A helical surface that mixes charged, polar and greasy side chains poses a chemical problem: a binder must bury hydrocarbon without stranding polar groups away from water. The surface studied here belonged to a Spo0E family aspartyl-phosphate phosphatase from Clostridiaceae, and the binder was an antibody Fv. All structures and binding effects described were computed, not measured.

Target sequence: MSKQKELKEQIIELRNKMHIIIESKNDLLDYEVLSISQQLDHLLNEYYDVLSHIKNIKNIKKSSLEKFNR

Starting antibody: VH: EVQLQQSGAELVKPGASVKLSCTSSGFTISDYTMQWVKQRPEEGLEWIGRINVKSGNIKYDPKFQGKATITVDTSSNTAYLQLNSLTSEDTALYYCTRGLYGTPDEADYWGQGTLVTVSA VL: DIQMTQSPASLSASVGETVTITCRASGNVKHLLSWFQQKQGKSPQLLVYSGLILEDGVPSRFSGSGSGTQYSLKINSLQPEDFGTYYCQHDLVFPYTFGGGTKLEIK

Predicted starting complex, target first:
């Protein structure tokens, strides 16, 4: 299972957990809601980093081809 | 394969009621949230409400409280939307959707829409 | 209630251009925001969920960004099949309101 897929699954699980807690407590300032929101921020940042790494690999490959063809 | 199949178009008179259906395949609605969305011609989307099928918990946008009633029949894997006291403002396409409540592998899926036309 | 203000309401663009659509929430939606595409005569389709994650099968020229109260959908290198209406929706607290939509038209 790729890192990207693993992160997607974790993010989905956390947002589902957030919905459950919000529905039961009806309080956006609740400590558990805030905690899950911070965890979600972290996972989304990690997801973005994985996407950026993939993009950087593609850019390096393109740059090498351009040097070779020059 | 996930599919949401909605009932056919309705032509109804003002003041009447109508009950729309949304039959799901490729998943069991008991594990999900089922939602309804309204779209008047050439207008945007309006969230009507949702049911958490497992818990039975139902929530509506206040604008639809008393207008709309969401029910389910888990034995037929079907969600329903009843619209009461119809007026011309209720003429719209009505979509059912599957919410992200439940299994983490599925995103929202939409039915094809049911056109309700309220005409004197 | 959290209100979603979407801008612009309409946008004309040419194939190959890059466009950005924004959605502002009246309160922090904590990344619980989705983007939908509706082509004329069709049901809406999910493009982005959790503010940032592309739905499977959505081209990588689409990207979501933002946090808190402000989110954006960016479409790089616009293609003919991208024209239609785009909606954001939050699902933090009831009611799960939609933005007013952005109609993206061919120039």
């Amino acid at each position: 299972m790729s890192k990207q897929k693993e992160l997607k699954e974790q993010i989905i699980e956390l947002r589902n957990k957030m919905h459950i807690i919000i529905e039961s407590k009806n309080d956006l300032l609740d400590y558990e809601v805030l905690s899950i929101s911070q965890q979600l921020d972290h996972l989304l940042n990690e997801y973005y980093d994985v996407l950026s790494h993939i993009k950087n690999i593609k850019n390096i490959k393109k740059s090498s081809l351009e040097k070779f063809n020059r | 394969e996930v599919q949401l199949q909605q009932s056919g178009a309705e032509l109804v008179k003002p003041g009447a009621s109508v009950k729309l259906s949304c039959t799901s395949s490729g998943f069991t609605i008991s594990d999900y949230t089922m939602q309804w969305v309204k779209q008047r011609p050439e207008e945007g989307l309006e969230w009507i409400g949702r049911i958490n099928v497992k818990s039975g918990n139902i929530k509506y946008d206040p604008k639809f409280q008393g207008k709309a009633t969401i029910t389910v029949d888990t034995s037929s894997n079907t969600a329903y939307l009843q619209l009461n006291s119809l007026t011309s403002e209720d003429t719209a396409l009505y979509y059912c959707t599957r919410g992200l409540y439940g299994t983490p592998d599925e995103a929202d899926y939409w039915g094809q829409g049911t056109l309700v036309t309220v005409s004197a | 209630d959290i209100q979603m203000t979407q801008s612009p309401a309409s946008l004309s663009a040419s194939v190959g251009e890059t466009v950005t659509i924004t959605c502002r929430a009246s309160g922090n939606v904590k990344h619980l925001l989705s983007w939908f595409q509706q082509k004329q005569g069709k049901s809406p389709q999910l493009l982005v969920y959790s503010g940032l994650i592309l739905e499977d099968g959505v081209p990588s020229r689409f990207s979501g960004s933002g946090s808190g109260t402000q989110y954006s959908l960016k479409i790089n290198s616009l293609q003919p099949e991208d024209f239609g209406t785009y909606y954001c929706q939050h699902d933090l607290v009831f009611p799960y309101t939609f933005g007013g939509g952005t109609k993206l038209e061919i120039k």

Antibody residues are marked HC (heavy chain) or LC (light chain) and numbered sequentially along each chain; unmarked residues belong to the target. Each variant was compared with the reference, the best design up to that point.

## Variant 1: LC I53R

Due to LC I53R, in CDR-L2, the predicted interaction was undermined. A branched hydrocarbon gave way to a long cation, but neither design adopted a reliable pose, so contacts could not explain the result. The change was dropped.

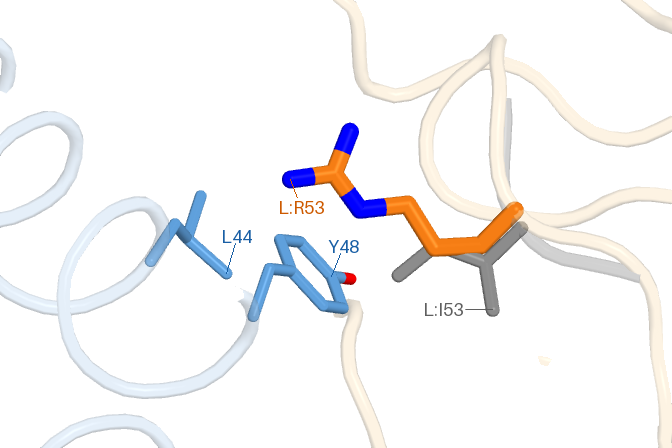
LC I53R near Leu44 and Tyr48, with the old binder laid onto the new pose (old side chain gray, new orange, target residues blue). Throughout, dashed lines are the polar contacts of just the one model drawn; the discussion ignores those that don't recur across predictions.

## Variant 2: LC S50R

LC S50R, in the same loop, amounted to a downgrade in modelled binding. Arginine added bulk and charge, but the pose remained too uncertain to blame either. LC Ser50 was retained.

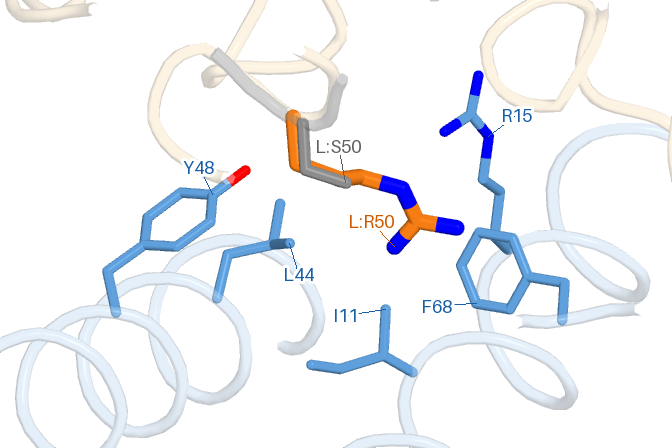
LC S50R near Ile11, Arg15, Leu44, Tyr48 and Phe68, with the old binder laid onto the new pose.

## Variant 3: LC K30H

Owing to LC K30H, in CDR-L1, the predicted complex strengthened. A credible pose emerged, with the histidine lying against Met18 and Ser37 and hydrogen-bonding to the latter. A compact polar ring plausibly suited this mixed surface better than a flexible cation. This became the reference.

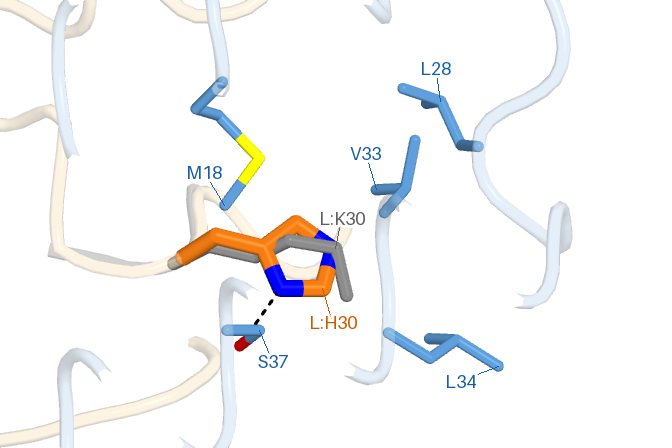
LC K30H with Met18, Leu28, Val33, Leu34 and Ser37.

## Variant 4: LC L92F

Due to LC L92F, in CDR-L3, the computed interaction was reinforced. Leucine had touched Ile22 and Leu28; phenylalanine also reached Met18 and Val33, apparently covering this hydrophobic patch more fully. HC Asn57 additionally settled against Glu23. The change was kept.

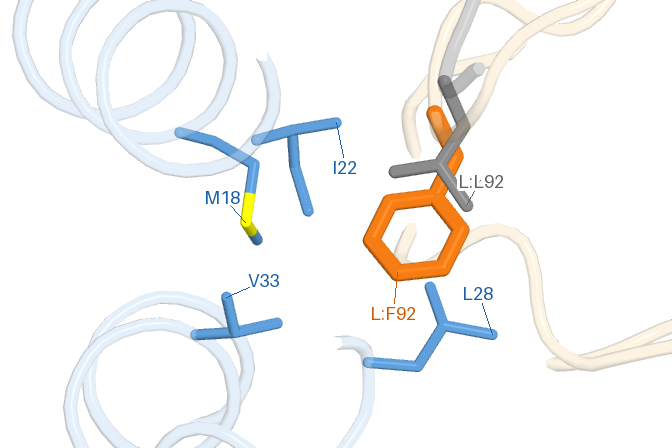
LC L92F with Met18, Ile22, Leu28 and Val33.

## Variant 5: LC F92I

LC F92I represented a steep downgrade in predicted binding. Isoleucine held Ile22 and Leu28 but lost Met18 and Val33, and HC Asn57 left Glu23. Hydrophobicity alone thus seemed insufficient without the ring's reach, and phenylalanine stayed.

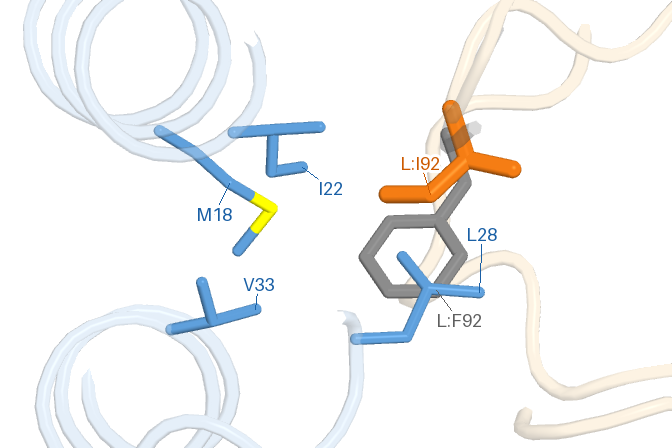
LC F92I with Met18, Ile22, Leu28 and Val33.

## Variant 6: HC Y101H and LC H31F

Owing to HC Y101H and LC H31F together, the modelled complex strengthened. In CDR-H3, HC His101 rested on His19 as tyrosine had. In CDR-L1, LC Phe31 gave up histidine's contact with Leu40 and hydrogen bond to Asp41, lying instead along Asp41, Leu44 and Asn45.

LC His30 switched its hydrogen bond from Ser37 to Asp41, so the carboxylate still had a partner. HC Lys59 engaged Glu23, while LC Leu32 lost Met18 and LC Phe92 lost Ile22. Both changes were carried forward, although this comparison could not apportion the credit.

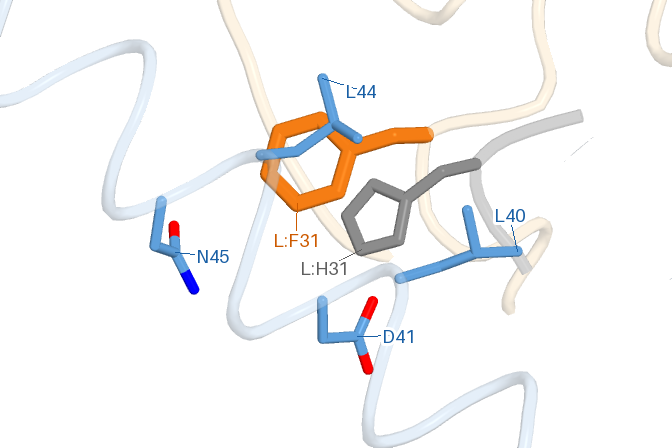
LC H31F with Leu40, Asp41, Leu44 and Asn45.

## Variant 7: LC L52F

Due to LC L52F, in CDR-L2, the predicted interaction was severely undermined. The ring preserved leucine's contacts with Leu44, Tyr47 and Tyr48 and added Leu51. Although some contacts formed elsewhere, HC His101 lost His19, LC Tyr49 lost Ile12 and LC Ile53 lost Lys8. The extra bulk may have shifted the antibody's seating, and the change was rejected.

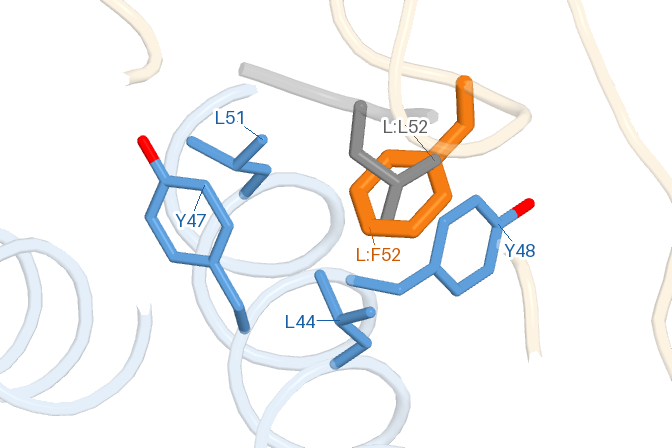
LC L52F with Leu44, Tyr47, Tyr48 and Leu51.

## Variant 8: HC S55N and HC G102Y

The pairing of HC S55N and HC G102Y was a major downgrade in computed binding. In CDR-H2, asparagine maintained serine's hydrogen bond to Glu23. In CDR-H3, the backbone hydrogen bond from HC position 102 moved from His19 to Asn16, and neighbouring residues lost their hold on His19, Asn16 and Ile12. Despite a new salt bridge from LC Asp91 to Arg15, the pattern suggested a displaced loop. Neither change was kept.

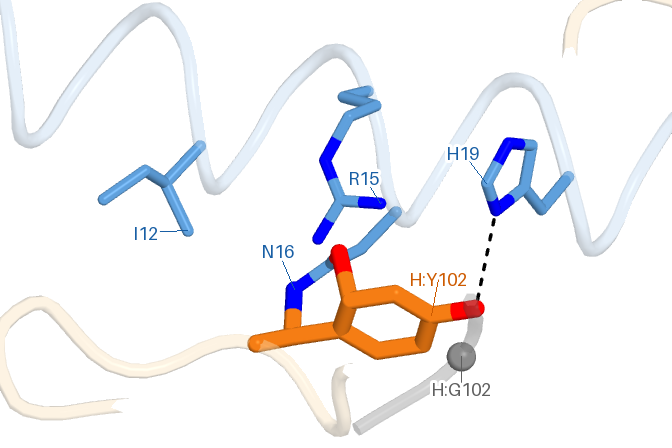
HC G102Y near Ile12, Arg15, Asn16 and His19, with the old binder laid onto the new pose.

## Variant 9: HC N57K, HC A107K, LC V29I and LC G51A

Owing to HC N57K, HC A107K, LC V29I and LC G51A, the predicted complex strengthened. HC Lys57 lay against Glu23 as asparagine had, now placing positive charge near the acid. The other positions made no persistent target contact before or after. HC Glu106 gained a salt bridge to Arg15, while HC Thr103 lost its backbone hydrogen bond to Asn16. Charge pairing or loop shaping may have helped, but no change could be singled out. All four entered the reference.

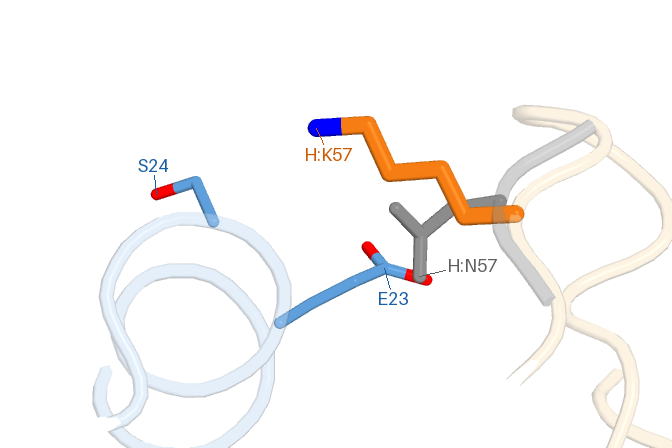
HC N57K with Glu23 and Ser24.

## Variant 10: HC T103S

With HC T103S, in CDR-H3, the modelled interaction was essentially undisturbed. Threonine had only grazed Ile12, and serine merely brushed Arg15 and Asn16, so the methyl group probably contributed little. The reference stood.

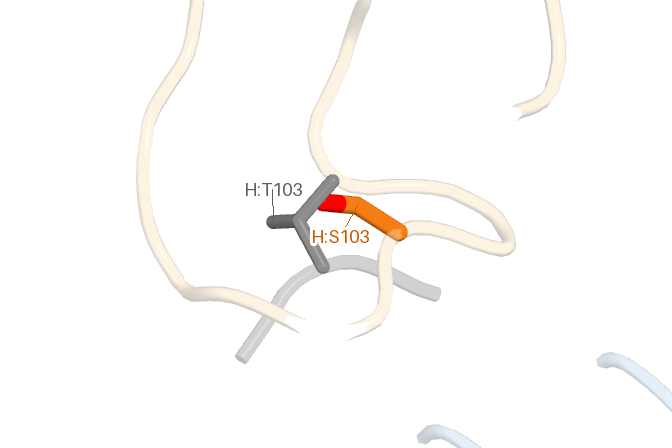
HC T103S, with no target residue close enough to draw.

## Variant 11: HC S55N

HC S55N alone was a neutral change for predicted binding and was not adopted. Either side chain could donate a hydrogen bond to Glu23. This implicated HC G102Y in the loss in variant 8, perhaps because the loop needed glycine's smallness or flexibility, although the reference had since changed.

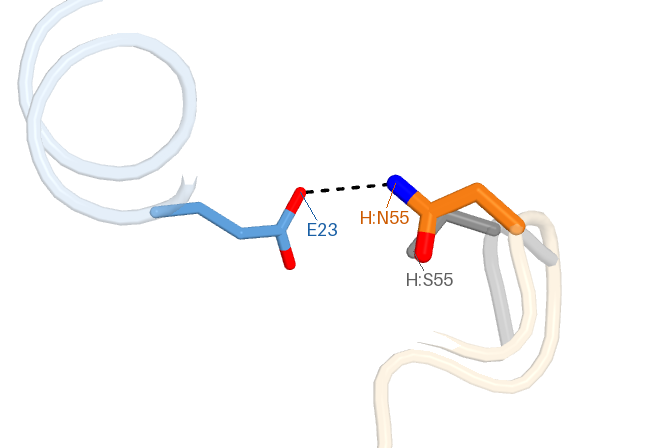
HC S55N with Glu23.

## Variant 12: HC D108E

After HC D108E, in CDR-H3, the computed complex held much as before. Neither acid engaged the target steadily, so an extra methylene presumably had little to affect. Aspartate was retained.

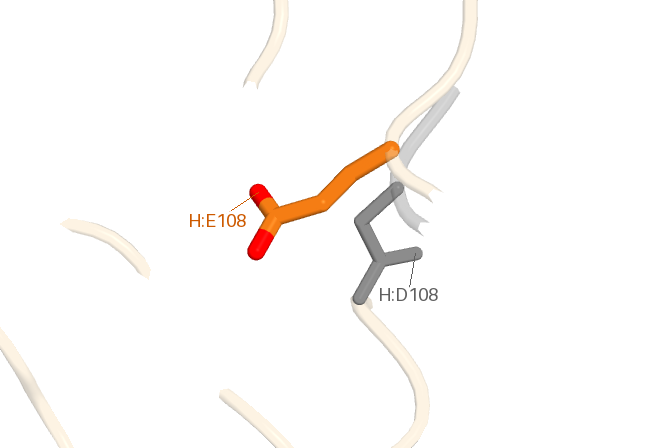
HC D108E, with no target residue near enough to be shown.

## Variant 13: HC K59R, HC L100W, LC F92H and LC Y96G

Due to HC K59R, HC L100W, LC F92H and LC Y96G, the predicted interaction was badly undermined. HC Arg59 bonded to the backbones of Glu23 and Lys25 but lacked lysine's packing against Glu23, and HC Ser55 lost its bond to that residue. HC Trp100 lay against Arg15 and His19, replacing leucine's backbone hydrogen bond to Arg15. LC Gly96 removed a faint contact with His19.

LC His92 abandoned Met18, Leu28 and Val33 for a hydrogen bond to Ser37. Uncovering that patch was a plausible cost, given variant 5, but the changes were not separated. All were discarded.

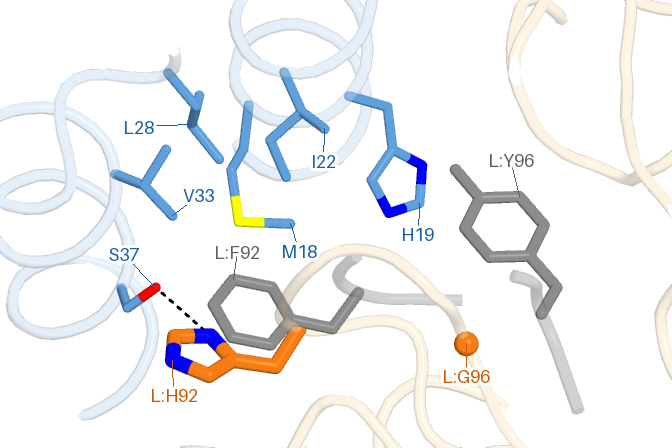
LC F92H and LC Y96G with Met18, His19, Ile22, Leu28, Val33 and Ser37.

## Variant 14: HC H101Y

The reversion HC H101Y proved roughly neutral for modelled binding. Tyrosine kept the His19 contact and added Ile20 without evident benefit, so histidine stayed. Since either ring served, LC H31F was the likelier source of the gain in variant 6.

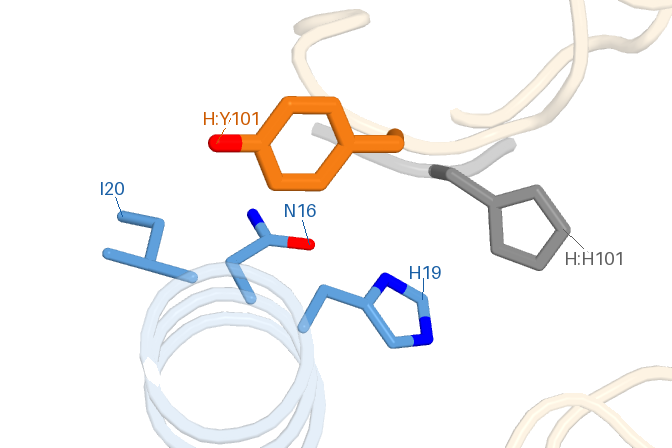
HC H101Y with Asn16, His19 and Ile20.

## Variant 15: LC H30L

Owing to LC H30L, the predicted complex weakened sharply. Leucine still touched Ser37 but lost histidine's packing and hydrogen bond with Asp41, and LC Phe31 lost Asn45. New contacts from LC Phe92 and LC Val93 to Ile22 did not compensate. The site appeared to need a polar ring, and histidine was retained.

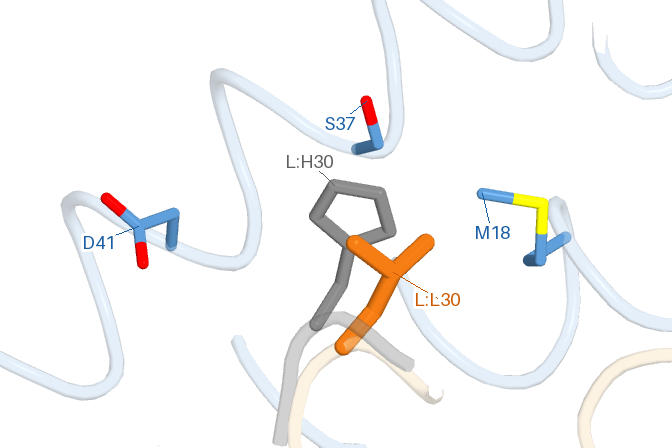
LC H30L with Met18, Ser37 and Asp41.

## The resulting interface

Variant 9 was the best design overall, with a confidently modelled interface and far better predicted binding than the start. It carried HC N57K, Y101H and A107K, together with LC V29I, K30H, H31F, G51A and L92F.

Final antibody: VH: EVQLQQSGAELVKPGASVKLSCTSSGFTISDYTMQWVKQRPEEGLEWIGRINVKSGKIKYDPKFQGKATITVDTSSNTAYLQLNSLTSEDTALYYCTRGLHGTPDEKDYWGQGTLVTVSA VL: DIQMTQSPASLSASVGETVTITCRASGNIHFLLSWFQQKQGKSPQLLVYSALILEDGVPSRFSGSGSGTQYSLKINSLQPEDFGTYYCQHDFVFPYTFGGGTKLEIK

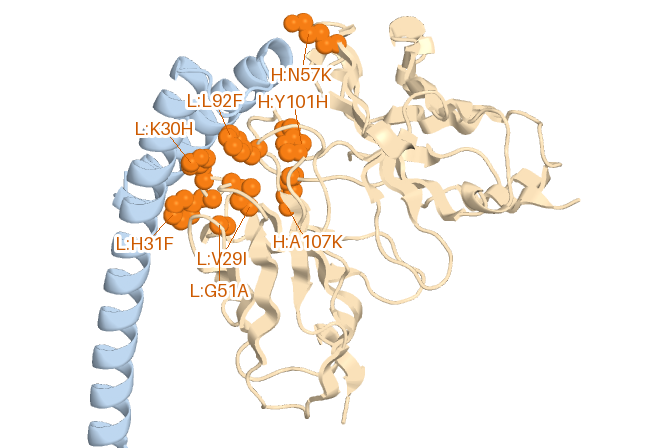
The final complex, with the target pale blue, the binder pale orange and side chains differing from the start as orange spheres.

The predictions favored distinct chemistries across this target. The patch of Met18, Leu28 and Val33 called for a nonpolar aromatic ring at LC 92. Ser37 and Asp41 suited a hydrogen-bonding histidine at LC 30, beside a phenylalanine at LC 31 that covered Leu44. Leucine at LC 52 fitted against Leu44, Tyr47 and Tyr48, while His19 accepted either histidine or tyrosine at HC 101.

Charged target residues were met by complementary groups, although most of these pairings were not tested individually. Glu23 drew cations and hydrogen-bond donors from HC Arg50, Asn52, Ser55, Lys57 and Lys59; Arg15 paired with HC Glu106, and Lys8 with LC Asp56.

The predictions argued against aliphatic residues at LC 92, lysine or leucine at LC 30, and added bulk at LC 52 and probably HC 102. Less certainly, they disfavored arginine at LC 50 and LC 53. An extra contact was worth little when established ones were lost with it.